User: My target is a MORN repeat protein from Sphingobacterium: MSKENLNSPFKIIISNGITYREDDPKTPYSGAFNWTAVDGSAITSVYEDGFLVTQLITDNGLARSKTLFRKDRSQEITIYDDNGDIYIRNQIVDGKLDGMTEIYTDGVLLITTEFKKGRKNGECIVYHADGSINKREYYLNDVKQD

My starting minibinder, with 86 residues, is: MEEEKDEREETLHEEEYPKAFFFYLFRGLKKKFDKLVDKYFKDGDPDDDDELFEAFMDIFDEIMELSEKYSELLYELQEIEEEEEE

Where do they meet?

Expert: The binder's second and third helices lie across the target's β-strands, covering hydrophobic residues such as Ile79, Ile88 and Ile103, with charged residues around the edges. All structures and binding effects here are a model's predictions, not measurements.

User: What does the binder mutation Lys19→Phe do to the interaction?

Expert: It is predicted to tighten it. In helix 2, lysine touches the target's Ile57 and makes a backbone hydrogen bond to Asp39. Phenylalanine keeps both and also packs against Ala37, Asp39, Ser41 and Ile43. A ring probably covers this partly hydrophobic patch better than a flexible, charged chain. This variant becomes the parent sequence.

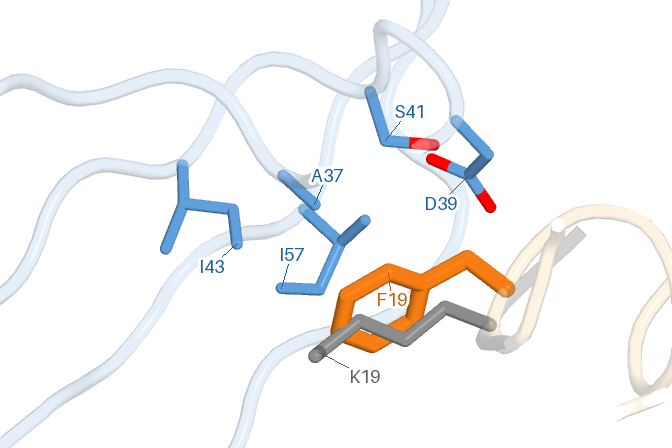
Lys19→Phe near target Ala37, Ile43 and Ile57, with the old side chain gray, the new one orange and target residues blue. Each close-up shows one of several predicted models, with close polar atoms joined by dashes; the text counts only contacts that most of the models share.

User: Is binding worse or better with Gln78→Ile?

Expert: Neither; predicted binding is unchanged. Glutamine in helix 3 rests on target Leu52, and isoleucine also reaches Phe69. The extra hydrophobic contact brings no evident gain, so the parent sequence stays.

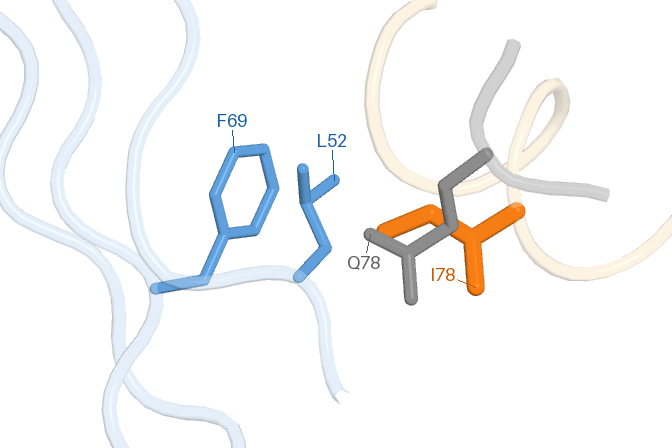
Gln78→Ile near target Leu52 and Phe69.

User: How does Glu54→Ile look for binding?

Expert: Unremarkable, with computed binding about the same. This helix 3 position loses its salt bridge to target Lys144 and gains nothing in its place. The bridge seems dispensable, perhaps because water competes for such charges. The mutation is not kept.

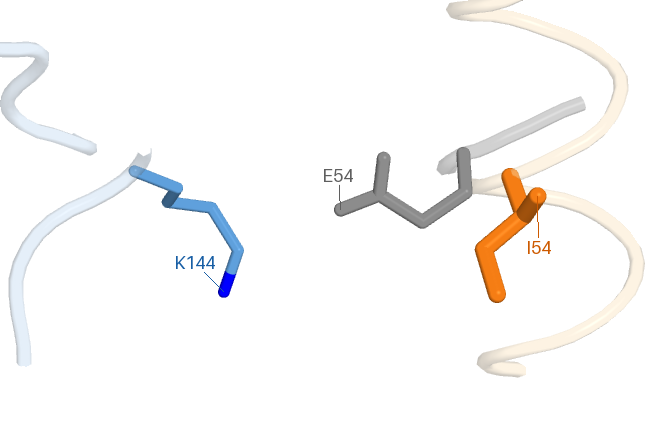
Glu54→Ile near target Lys144.

User: Do Phe19→Tyr, Met64→Leu and Leu74→Val together improve binding, or are they a liability?

Expert: Neither; they are predicted to be neutral. Tyrosine keeps the phenylalanine's contacts. In helix 3, Leu64 loses target Ile103, while Val74 adds Phe69 to its contacts with Thr67 and Ile77. These conservative swaps may each be tolerated or may offset one another. None is carried forward.

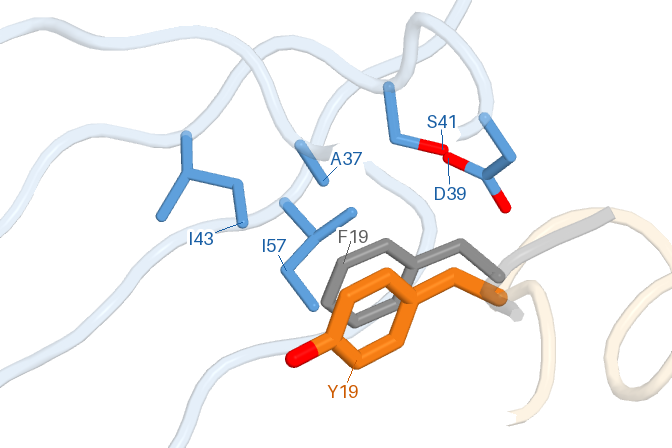
Phe19→Tyr near target Ala37, Ile43 and Ile57.

User: Before I order Phe60→Asp, does it hurt binding?

Expert: No, it is essentially neutral in the model. The helix 3 ring packs against target Ile103, Thr113, Phe115 and Lys120. Aspartate loses Phe115 but hydrogen-bonds to Thr113 and forms a salt bridge with Lys120, which plausibly compensates. The parent sequence keeps phenylalanine.

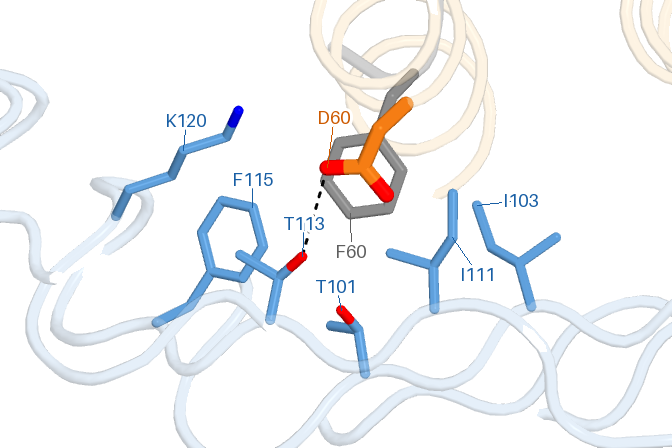
Phe60→Asp near target Thr113, Phe115 and Lys120.

User: What do His13→Val, Lys30→Arg and Leu74→Asn do to the interaction?

Expert: They are predicted to tighten it. Loop position 13 has no steady contact either way. In helix 2, arginine keeps lysine's packing against target Asp81 and Tyr87 and adds a salt bridge to Asp81. Asn74 trades packing on Thr67 and Ile77 for a hydrogen bond to Thr67 and contact with Phe69. The new polar pairings may explain the gain, though no single mutation can be credited. All three enter the parent sequence.

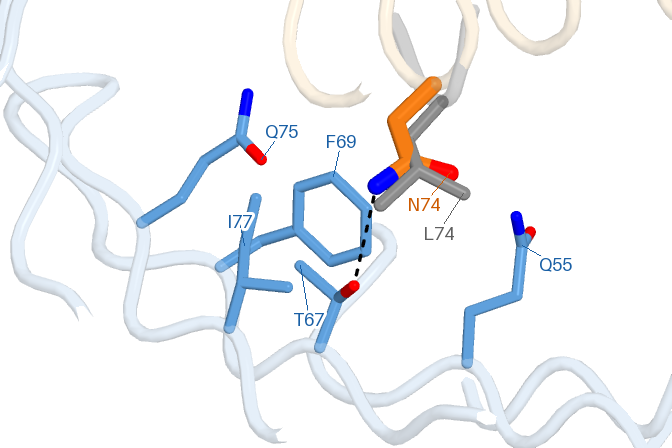
Leu74→Asn near target Thr67, Phe69 and Ile77.

User: Is binding worse or better with Asp48→Ser, Phe53→Tyr and Ile80→Ala?

Expert: Worse, by prediction, so they are dropped. In the loop between helices 2 and 3, Ser48 loses a backbone hydrogen bond to target Lys135, and neighboring Asp49 loses its salt bridge to Lys144. In helix 3, Tyr53 gains a hydrogen bond to Glu137 but leaves Val126, while Ala80 only grazes Ile14. A loosened loop could be responsible.

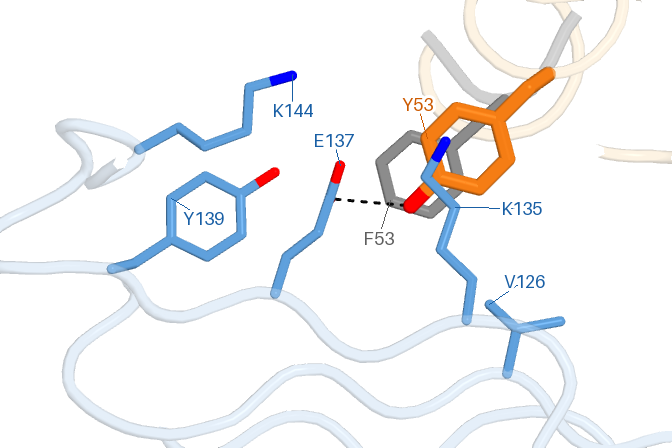
Phe53→Tyr near target Val126, Lys135 and Glu137.

User: How does Asp45→Gln look?

Expert: Very poor; predicted binding deteriorates sharply, and it is discarded. Aspartate in that same loop only brushes target Lys135, and glutamine brushes His128 and Asn134. However, binder Tyr40 loses its hydrogen bond to Asn134, and Pro46 loses its backbone bond to Lys135. Asp45 may help position these neighbors.

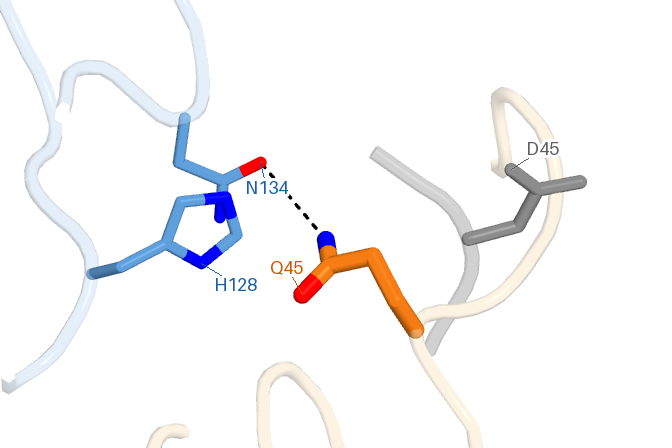
Asp45→Gln near target His128 and Asn134, with the old binder laid onto the new pose.

User: Does Ala20→Ser improve binding, or is it a liability?

Expert: Neither; it is predicted to be neutral. This helix 2 residue keeps its backbone hydrogen bond to target Asp39, and the hydroxyl adds another, perhaps merely replacing a bond to water. Alanine stays.

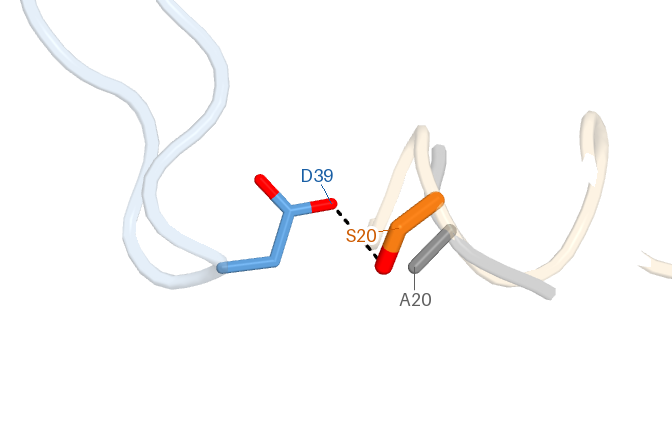
Ala20→Ser near target Asp39.

User: Before Glu16→Thr goes on my order sheet, does it hurt?

Expert: Yes, predicted binding suffers, so it is left out. In the loop before helix 2, glutamate grazes target Val38 and threonine grazes Asp39, which explains little. Farther away, binder Pro46 and Asp48 lose their backbone bonds to Lys135, for no obvious reason.

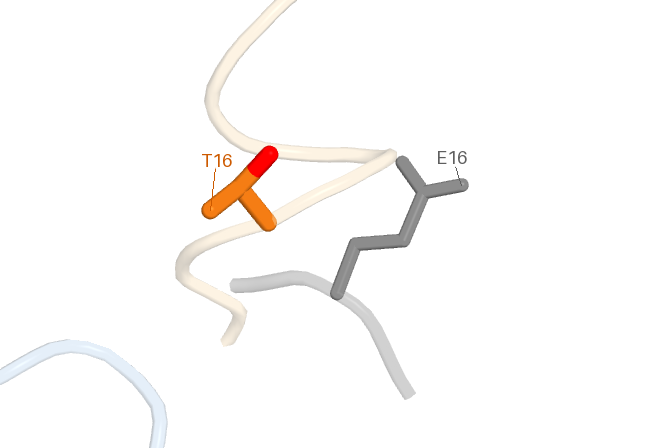
Glu16→Thr, with no target residue close enough to be drawn.

User: What does Gln78→Ile do in the current parent sequence?

Expert: Here it is predicted to loosen the interaction, and it is not kept. Glutamine now touches both target Leu52 and Phe69, so isoleucine adds no new partner, and several distant contacts disappear. The local packing doesn't explain the loss, but a mutation's effect can depend on its background.

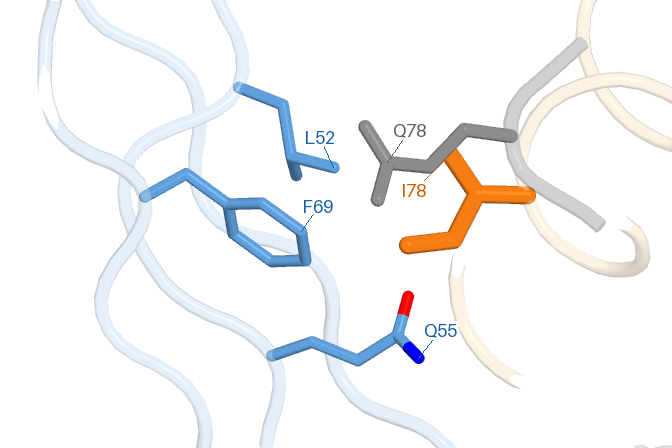
Gln78→Ile near target Leu52, Gln55 and Phe69.

User: Is binding worse or better with Asp61→Glu, Met64→Ile and Glu85→Asp?

Expert: Much worse in the model, so all are dropped. In helix 3, Glu61 loses the salt bridge to target Lys120. Ile64 keeps Leu97 and Phe115 but loses Thr101 and Ile103, perhaps lacking methionine's flexible reach. In the tail, Asp85 escapes the like charge of target Glu22. The helix changes are likelier causes, though neither is isolated.

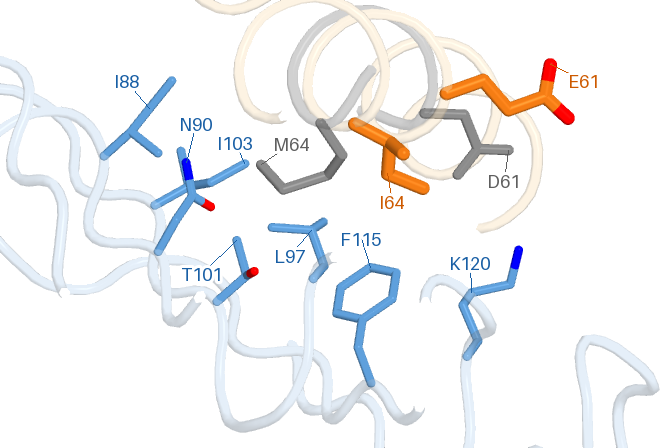
Met64→Ile and Asp61→Glu near target Thr101, Ile103 and Lys120.

User: How does Ile80→Ala look alone?

Expert: Unremarkable, with predicted binding unchanged, and it is not adopted. Isoleucine has no steady contact, and alanine only brushes target Met1 and Ile14. This suggests that the earlier loss came from Asp48→Ser, Phe53→Tyr or the combination.

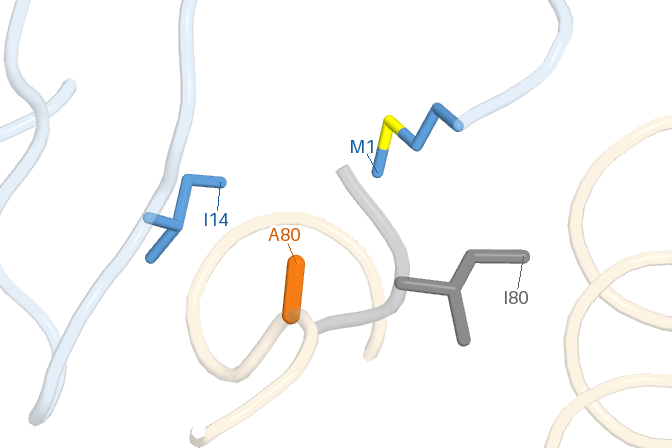
Ile80→Ala near target Met1 and Ile14.

User: Do Pro18→Gly, Glu79→Gln and Glu82→Val improve binding, or are they a liability?

Expert: They are a predicted liability and are not retained. Position 18, early in helix 2, grazes target Asp39 either way. Around the end of helix 3, positions 79 and 82 lose faint contacts with Arg73 and Ile14. Such small changes explain little, although glycine might make the backbone too flexible.

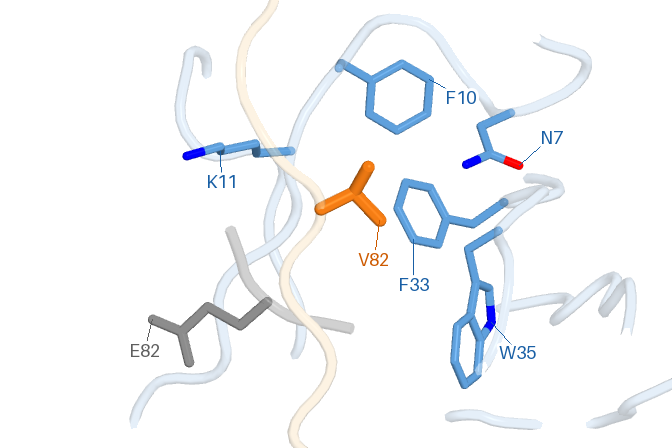
Glu82→Val near target Phe10, Lys11 and Trp35, with the old binder laid onto the new pose.

User: Before I order Glu15→Leu, Phe23→Leu and Phe60→His, do they hurt?

Expert: Yes, computed binding suffers, so the parent sequence stands. Loop position 15 just skims target Val38 either way. Phe23 in helix 2 packs against Ile57, Arg64 and Ser65, which leucine hardly reaches. His60 keeps the ring's contacts, adds Ile111 and hydrogen-bonds to Thr113. Since position 60 tolerates aspartate in an earlier variant, the smaller residue at 23 is the stronger suspect.

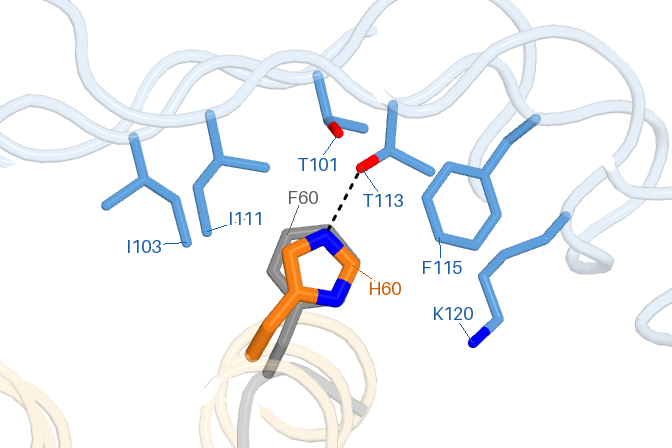
Phe60→His near target Ile111, Thr113 and Phe115.

User: What do Phe23→Lys, Phe26→Met and Arg30→Tyr do to the interaction?

Expert: They are predicted to loosen it greatly, and none is kept. All lie in helix 2. Lys23 has no steady contact and may be repelled by target Arg64. Met26 trades Ile88 for Tyr87, and Tyr30 gains a backbone bond to Tyr87 but loses the Asp81 salt bridge. The whole binder shifts, so blame is hard to assign.

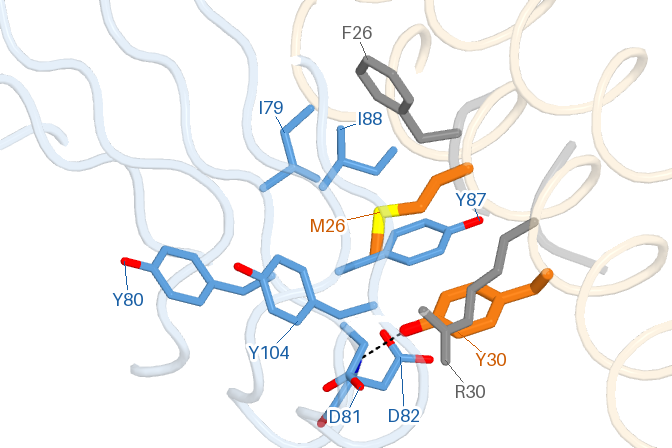
Arg30→Tyr and Phe26→Met near target Asp81, Tyr87 and Ile88.

User: Is binding worse or better with Arg30→Val, Phe56→Tyr and Ser71→Leu?

Expert: Far worse by prediction, and the model finds no reliable placement for the binder, so they are dropped. In the parent sequence, Arg30 pairs with target Asp81, while Phe56 and Ser71 in helix 3 touch Ile111 and Ile92. Valine cannot form that salt bridge, and the larger residues might crowd the interface, but this is conjecture.

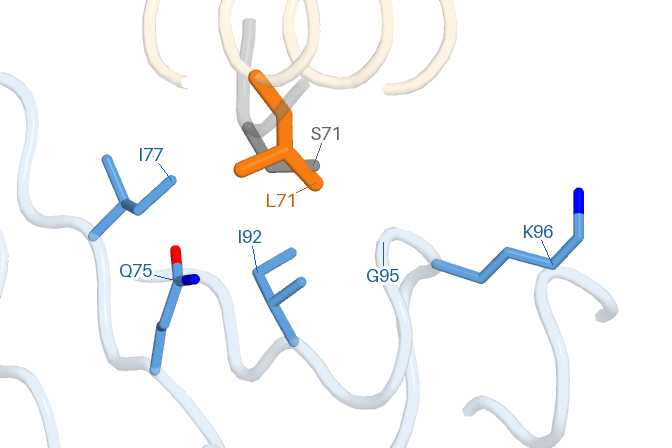
Ser71→Leu near target Gln75, Ile77 and Ile92.

User: Which design is best overall, and what does this target want?

Expert: The best carries His13→Val, Lys19→Phe, Lys30→Arg and Leu74→Asn, and is predicted to bind far better than the start: MEEEKDEREETLVEEEYPFAFFFYLFRGLRKKFDKLVDKYFKDGDPDDDDELFEAFMDIFDEIMELSEKYSELNYELQEIEEEEEE

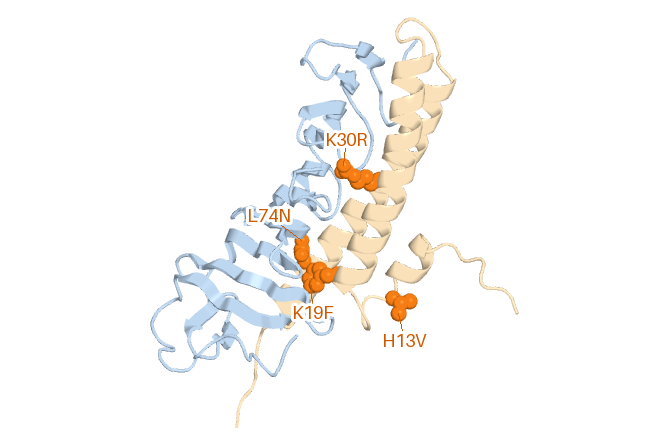
The final complex, with the target pale blue, the binder pale orange and side chains that differ from the start as orange spheres.

The predictions favor an aromatic ring at binder position 19, over target Ile43 and Ile57, the clearest single gain. Binder Phe23, Phe26, Phe33 and Met64 supply further packing along the strands, though none is tested alone. The favored polar partners are Arg30 for target Asp81, Asn74 for Thr67 and Asp61 for Lys120, again on evidence from grouped mutations. Positions 20, 54, 60 and 80 each tolerate a substitution without predicted gain.

The predictions argue against replacing Asp45 with glutamine or disturbing its loop beside target Asn134 and Lys135. They also discourage Thr16, Ile78 and, less certainly, giving up the ring at 23 or the arginine at 30.